Fitting a helical minibinder to ribosomal protein eL19

A long, exposed helix crowded with charged side chains poses an awkward problem for a binder. It offers no deep pocket, and its charges are already well solvated, so each contact must repay the cost of displacing water. Such was the site on this target, a large ribosomal subunit protein eL19 domain-containing protein from the Closterium peracerosum-strigosum-littorale complex.

The target sequence was: MRVLRRMLKRYREAKKIDKHLYHELYMKVKGGVYKNKRVLMESIHKLKAEKVREKTLTDQFEARRAKSKASRERKIARREERLAQGVQEPAATEAAPAAKK

The starting design, a two-helix minibinder of 69 residues, was: SELDRELREAFIEIRAGVREMIRDDRDMIRLLRAEGDSEDAREDIRELREELRENRDMYRAFSRAIRSL

Predicted structure:
């Protein structure tokens, strides 16, 4: 227990785990969940991997959302410009002969 | 664990946001098809179809992440 707690303190000081993860692990060490150093280290690795996965997926979503917003704004503007040109279009004599589809 | 529950809830909210983007893509394609045949509209539809594919892939990725928690 003292060895495991000291290991957690060193990891926090080296910034290998953040404050929230340190607290969760500390409570589990105090509760006797980890039998030895290897079991604790495996748990730290698993929790850090889950955190990295969360960040990766969240970052991908944020990038996609920003891209979609920019793309949508551009397409709306283009459509509005086309509609405005259609409102100012002269008499449809050009359209009648060319509207052969 | 409490962290797993928080992640699951956050990912479910994000997935709902991805579903909204998918809906927006489909709606814009529908609008562009309704206004007739123009080169600008065809290009925009091609871009939207690619975005739609990417957003559907992202929806599936979050669904997998949620199931693993």
């Amino acid at each position: 227990m003292r060895v495991l707690r000291r290991m957690l303190k060193r990891y926090r000081e080296a910034k290998k785990i953040d404050k929230h993860l340190y607290h969760e692990l500390y409570m589990k060490v105090k509760g006797g969940v980890y039998k030895n150093k290897r079991v604790l280290m495996e748990s730290i690795h698993k929790l850090k991997a889950e955190k990295v996965r969360e960040k990766t997926l969240t970052d991908q979503f944020e990038a996609r959302r920003a891209k979609s917003k920019a793309s949508r704004e551009r397409k709306i503007a283009r459509r509005e410009e086309r509609l405005a040109q259609g409102v100012q279009e002269p008499a449809a004599t050009e359209a009648a002969p060319a509207a052969k589809k | 664990s409490e962290l797993d529950r928080e992640l699951r809830e956050a990912f479910i909210e994000i997935r709902a946001g991805v579903r909204e983007m998918i809906r927006d893509d489909r709606d814009m394609i529908r609008l562009l098809r309704a206004e007739g045949d123009s080169e600008d509209a065809r290009e925009d539809i091609r871009e939207l179809r690619e975005e739609l594919r990417e957003n559907r892939d992202m929806y599936r990725a979050f669904s997998r992440a949620i199931r693993s928690l």

All the structures and binding effects described here came from computational prediction, and none from a laboratory measurement. At each step, a script made one or more swaps in the incumbent, the best design so far, and the variant was compared with it.

The first step, F62W, was predicted to be deleterious. Phe62, on the binder's second helix, had rested against target Leu57 and Phe61. Tryptophan kept the leucine but lost the aromatic partner, and binder Met58 lost touch with target Gln60. The larger ring apparently fitted this hydrophobic patch less well.

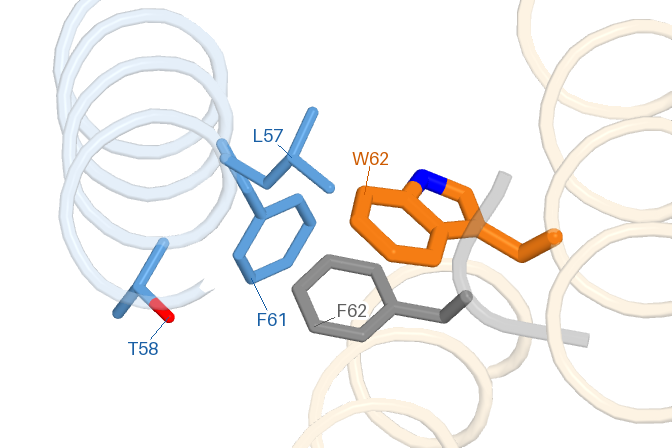
The F62W swap beside target Leu57, Thr58 and Phe61, with the old side chain in gray, the new one in orange and target residues in blue. These views use one predicted model apiece and draw its polar contacts as dashes; the discussion ignores those that don't recur across predictions.

D37E was predicted to be neutral. This position lay in the loop between the binder's helices, where neither acid made a lasting contact with the target. The starting design remained the incumbent.

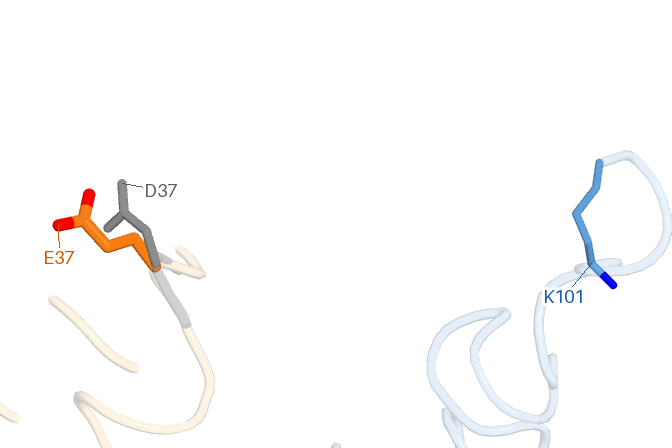
The D37E swap, shown with target Lys101.

With D44F, the design was expected to be a much weaker binder. Asp44, on the second helix, had lain against target Lys75 and formed a salt bridge with Arg78. The variant could not be placed reliably on the target, so its contacts were unknown. Replacing a carboxylate with a bulky, uncharged ring probably suited these basic surroundings poorly.

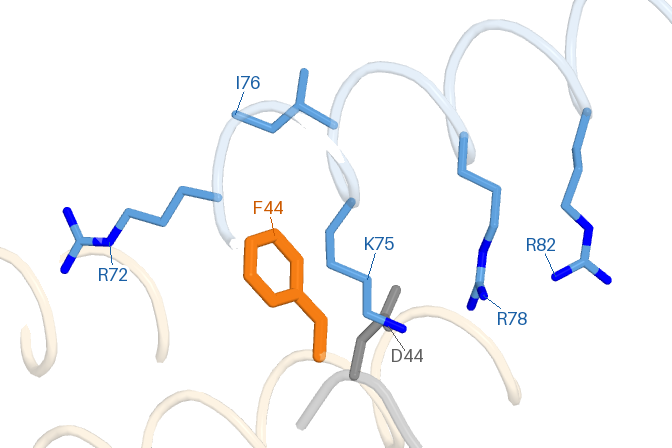
The D44F swap with target Arg72, Lys75, Ile76, Arg78 and Arg82.

The predicted effect of D40E was neutral. Binder Asp40 had leaned on target Arg82, whereas the longer glutamate formed salt bridges with both Arg78 and Arg82. Elsewhere, however, binder Glu47 and Glu51 lost their bridges to target Arg74 and Lys75, and binder Ser68 lost its hydrogen bond to target Arg53. Gains and losses may have cancelled, and the swap was not kept.

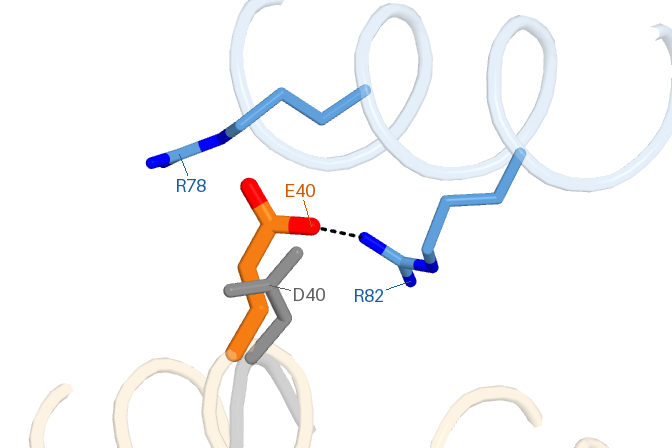
The D40E swap with target Arg78 and Arg82.

L7K/L31F/E51L was predicted to be strongly deleterious. On the binder's first helix, Leu7 had lain against target Glu54 and Leu31 had grazed target Arg79. On the second, Glu51 had hydrogen-bonded to target Ser71 and paired with Lys75. No dependable arrangement emerged for the variant. Losing those polar contacts was a plausible cause, but the three swaps could not be separated.

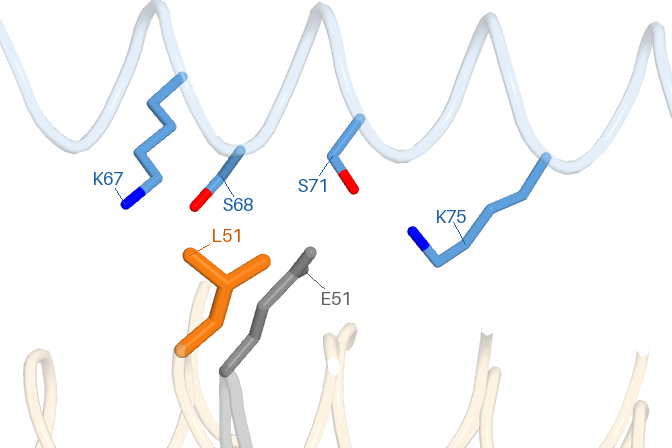
The E51L swap with target Lys67, Ser68, Ser71 and Lys75.

L32N/E35N/S68N was likewise expected to give a much weaker binder. Binder Leu32 had only skirted target Arg79 and Arg82, but binder Glu35 had formed salt bridges with both, and binder Ser68 had hydrogen-bonded to target Arg53. Again the modelled complex was too uncertain to read. Removing an acid from beside the arginines may have mattered, although no swap could be blamed individually.

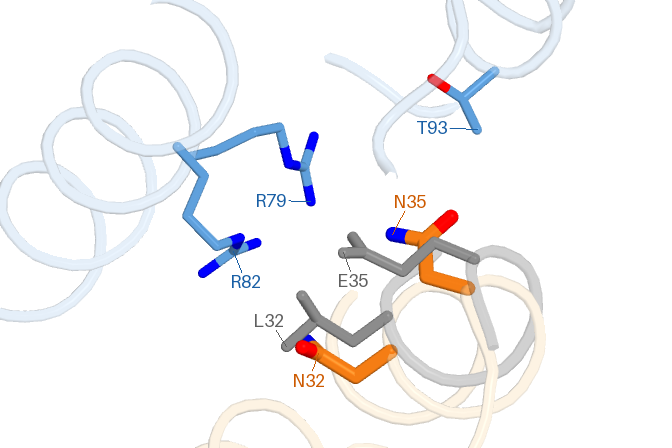
The E35N and L32N swaps with target Arg79, Arg82 and Thr93.

A10N was predicted to be beneficial. Ala10, on the first helix, had made no consistent contact, while asparagine just reached target Glu54 and Thr58. Binder Asp40 also settled against target Arg78. An amide can donate and accept hydrogen bonds, which suits such polar neighbours, but these light contacts did not fully explain the gain. The variant became the incumbent.

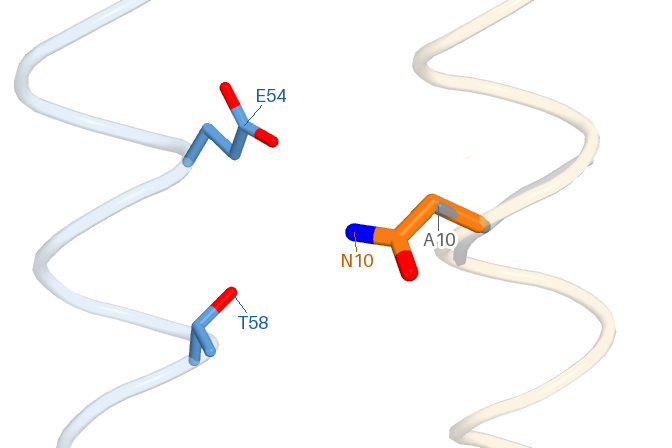
The A10N swap with target Glu54 and Thr58.

E51Y yielded what was expected to be a weaker binder. Binder Glu51 had hydrogen-bonded to target Ser71, whereas tyrosine merely lay against Ser71 and Lys67. Binder Phe11 also lost contact with target Leu57. The ring seemed a poor exchange for a hydrogen bond and a negative charge amid the target's lysines.

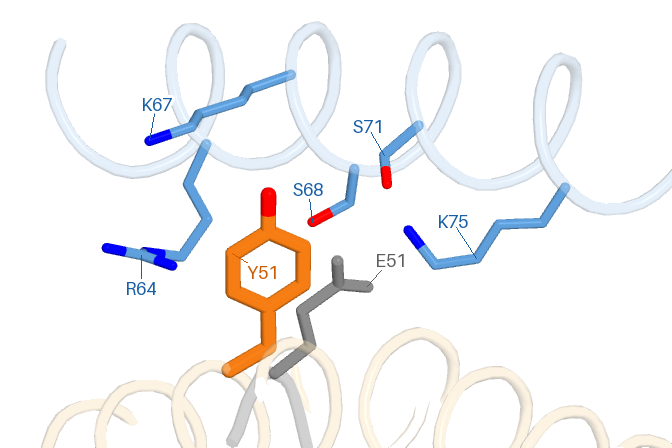
The E51Y swap with target Arg64, Lys67, Ser68, Ser71 and Lys75.

For D24E, the prediction was neutral. Asp24, on the first helix, had touched target Arg72 and shared a hydrogen bond with it involving the backbone. Glutamate made a salt bridge instead, while binder Glu47 lost its bridge to target Arg74. This looked like an even trade, and aspartate stayed.

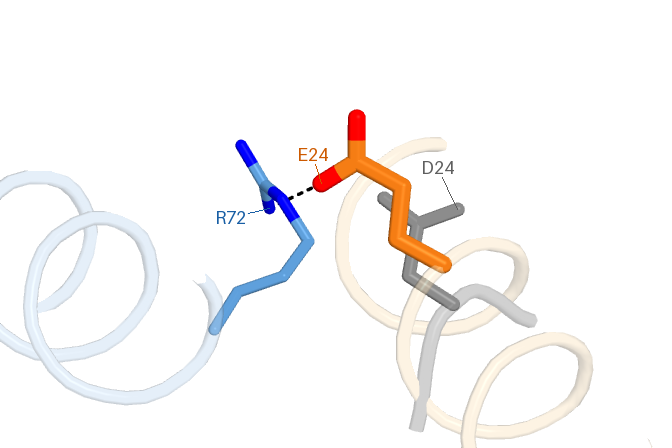
The D24E swap with target Arg72.

The G17K variant was expected to be a stronger binder. Gly17, midway along the first helix, had scarcely reached target Phe61, but lysine lay against the ring. The gain came despite a like charge nearby on target Arg65 and the loss of the bridge between binder Glu47 and target Arg74. Lysine's methylene groups probably supplied useful hydrophobic cover, and replacing glycine may also have steadied the helix. The new incumbent carried A10N/G17K.

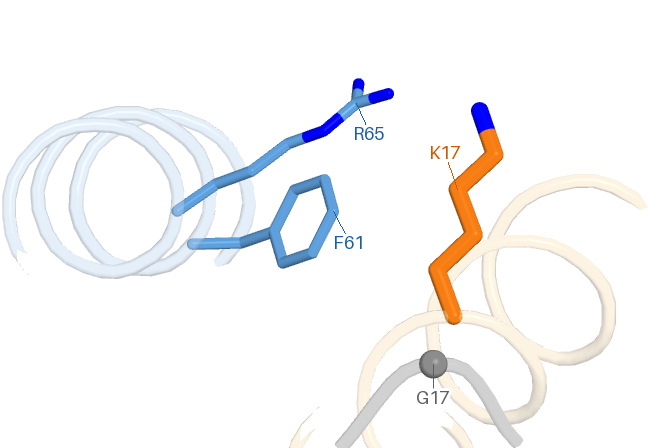
The G17K swap with target Phe61 and Arg65.

F11Y was predicted to be neutral. Phe11, on the first helix, had rested on target Glu54. Tyrosine kept that contact, added a hydrogen bond to the same residue's backbone and reached target Leu57. The extra contacts brought no clear advantage, perhaps because a hydroxyl must give up water to make them, and the incumbent stood.

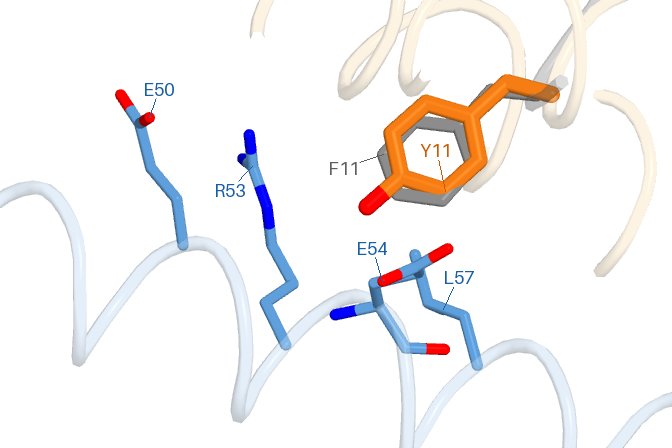
The F11Y swap with target Glu50, Arg53, Glu54 and Leu57.

Together, F11Y/M21F/D44N were predicted to be deleterious. Binder Tyr11 touched target Glu54 and Leu57. Binder Met21 had spanned target Phe61, Arg64 and Arg65, but phenylalanine missed Arg64. Binder Asn44 stayed against target Lys75 without aspartate's bridge to Arg78. Binder Asp40 gained a bridge to target Arg82, while binder Leu3 and Met28 lost their links to target Glu24 and Ile76. Since F11Y alone had been neutral, suspicion fell on the other swaps, and a cost for losing the charge would agree with D44F.

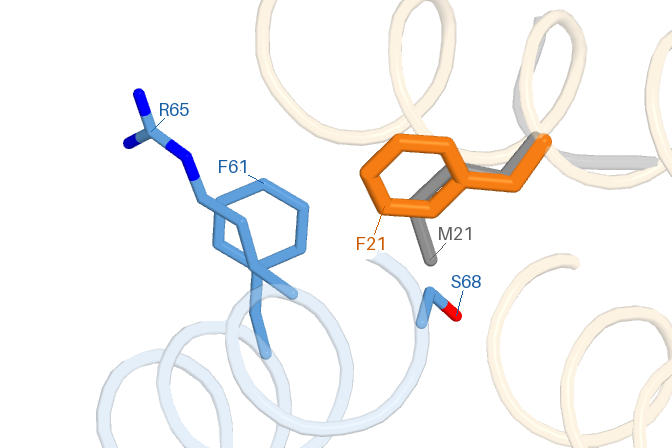
The M21F swap with target Phe61, Arg65 and Ser68, the old binder being laid onto the new pose.

D24W/E35W/F62N was also expected to make a weaker binder. Where binder Asp24 had only brushed target Arg72, tryptophan reached Arg72, Ile76 and Pro97. Binder Trp35 spread over target Arg79, Arg82, Glu89 and Pro90, but gave up glutamate's salt bridges. Binder Asn62 lost target Phe61 and hardly met Leu57. Binder Asn10 and Ile14 drew closer to target Thr58, while binder Met21 and Met28 lost target Arg65 and Ile76. The added surface apparently did not repay the lost charge pairing and hydrophobic fit, though each swap's share was unknown.

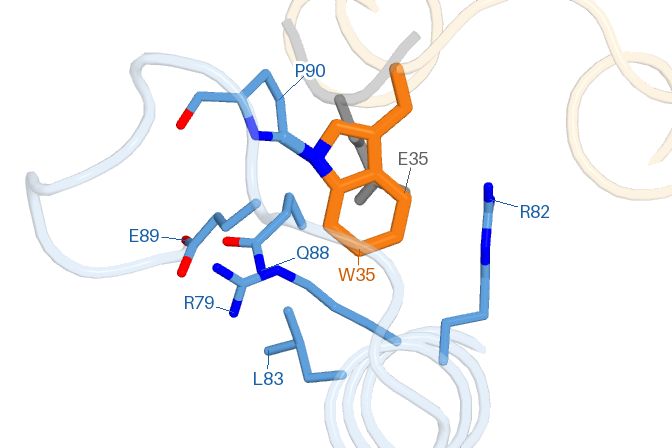
The E35W swap with target Arg79, Arg82, Leu83, Gln88, Glu89 and Pro90.

L3V was neutral in the prediction and was not retained. Near the binder's amino terminus, Leu3 had touched target Leu47 and made a backbone hydrogen bond with target Glu24. Valine lost that bond but touched both residues, suggesting that a smaller aliphatic group could serve here.

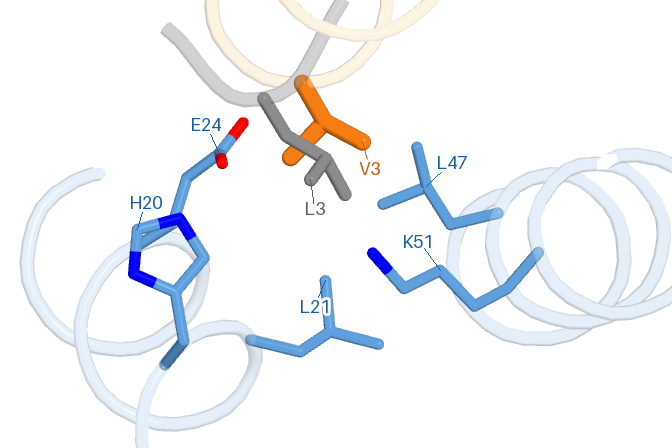
The L3V swap with target His20, Leu21, Glu24, Leu47 and Lys51.

D4E/L7N/F11Y was expected to produce a stronger binder. Binder Asp4 had hardly reached target Leu47, whereas glutamate lay against it and formed a salt bridge with target Lys46. Binder Asn7 kept leucine's contact with target Glu54 and added a hydrogen bond to Glu50. Binder Tyr11 bonded to target Glu50 as well as the Glu54 backbone, and touched Leu57. Because F11Y alone had been neutral, the gain probably needed one or both of its companions, which helped build a polar network around this acidic stretch. All three entered the incumbent.

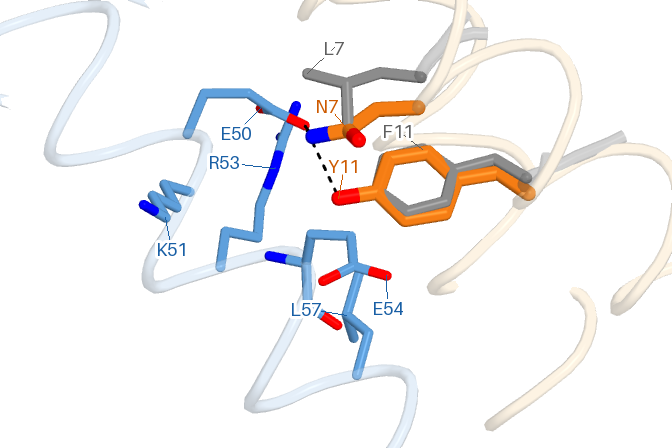
The F11Y and L7N swaps with target Glu50, Lys51, Arg53, Glu54 and Leu57.

F62W, made in this new background, was predicted to be strongly deleterious. The binder's tryptophan touched target Leu57 and Thr58 but once more lost Phe61. Far away, binder Ser1 and Glu2 lost their hydrogen bonds to target Glu24, hinting that a poor local fit had shifted the binder. Both tryptophan and asparagine at this position had now let go of target Phe61.

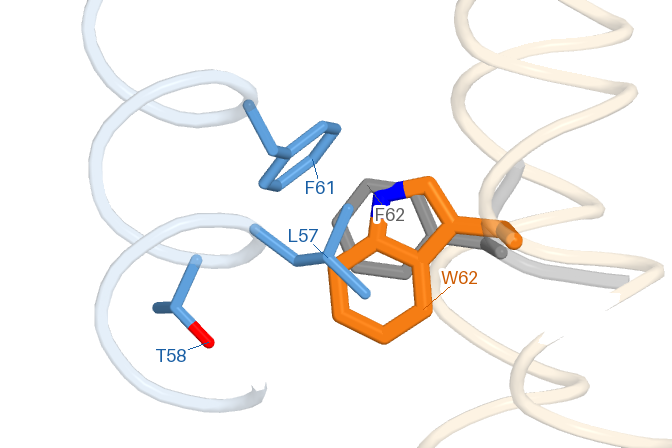
The F62W swap with target Leu57, Thr58 and Phe61.

L32F was predicted to be neutral. Binder Leu32 had made only glancing contact with target Arg79 and Arg82, while phenylalanine lay against Lys75 and Arg79. Binder Met28 exchanged target Ile76 for Lys75. The packing seemed rearranged without being improved, and leucine stayed.

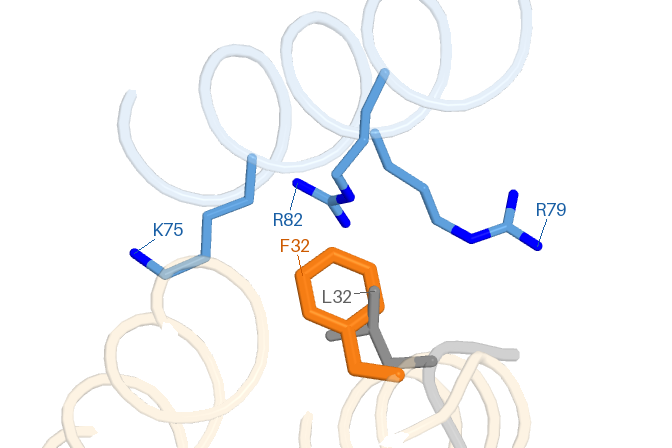
The L32F swap with target Lys75, Arg79 and Arg82.

With L3D/Y11M/K17G, a much weaker binder was expected. Binder Asp3 lost leucine's contact with target Leu47 and its bond to target Glu24, placing a like charge beside that glutamate, as binder Glu4 now did too. Binder Met11 still touched target Glu54 but lost Leu57 and tyrosine's hydrogen bonds, and binder Asn7 no longer bonded to target Glu50. Binder Gly17 withdrew from target Phe61, although binder Met21 moved onto it. Reversing the earlier beneficial swap probably contributed, but any of the three could have been costly.

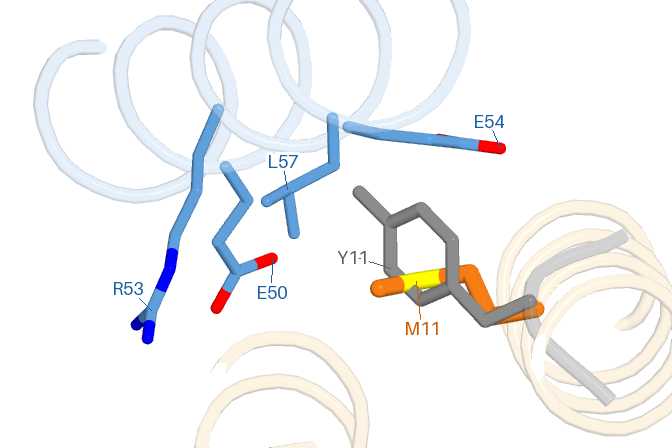
The Y11M swap with target Glu50, Arg53, Glu54 and Leu57.

E6Q was predicted to be neutral and was not kept. Binder Glu6 had only flanked target His20, and glutamine had no persistent partner. Binder Leu3 lost its backbone bond to target Glu24, while binder Glu2 no longer held a like charge close to it. The position appeared peripheral.

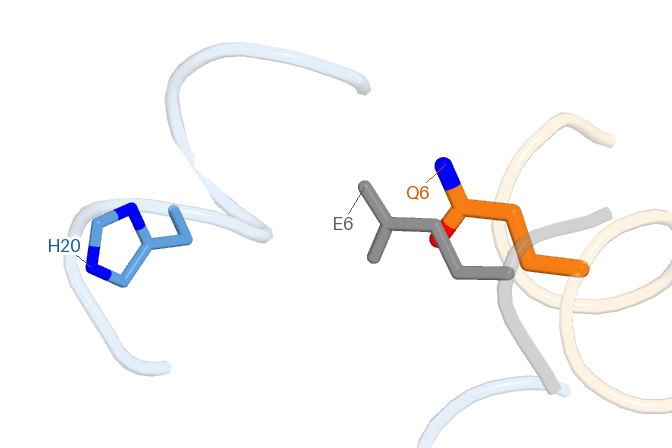
The E6Q swap with target His20.

The best design was therefore the incumbent carrying D4E/L7N/A10N/F11Y/G17K. It was expected to be a much stronger binder than the start, and its interface was modelled with confidence. All five swaps lay on the first helix, where Asn10 now hydrogen-bonded to target Glu54.

Its sequence was: SELERENRENYIEIRAKVREMIRDDRDMIRLLRAEGDSEDAREDIRELREELRENRDMYRAFSRAIRSL

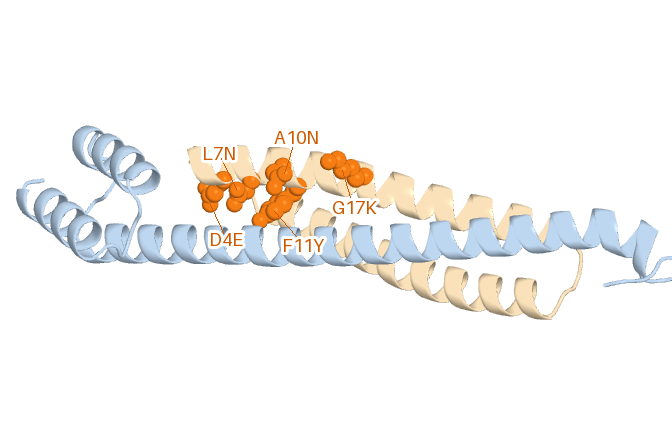
The whole final complex, with the target in pale blue, the binder in pale orange and side chains that differ from the start as orange spheres.

The predictions favored a binder whose chemistry changed along the target helix. Around target Glu50 and Glu54, they favored hydrogen-bond donors, namely binder Asn7, Asn10 and Tyr11, with binder Glu4 reaching target Lys46 and an aliphatic residue at binder position 3 against target Leu47. Of these swaps, only A10N was predicted to help on its own. In the middle, they favored close hydrophobic cover for target Leu57 and Phe61, supplied by binder Phe62, Ile14, Val18, Met58 and the stem of Lys17.

Along the basic stretch from target Lys75 to Arg82, the favored partners were acids, especially binder Asp44 and Glu51, with Glu35, Asp40 and Glu47 alongside. Lengthening the acids at binder positions 24 and 40 brought no predicted gain. The changes to avoid were aromatic rings in place of binder Asp44 or Glu51 and tryptophan at binder position 62. On the weaker evidence of combined swaps, the predictions also disfavored removing the charge of binder Glu35 or placing an acid at binder position 3 beside target Glu24.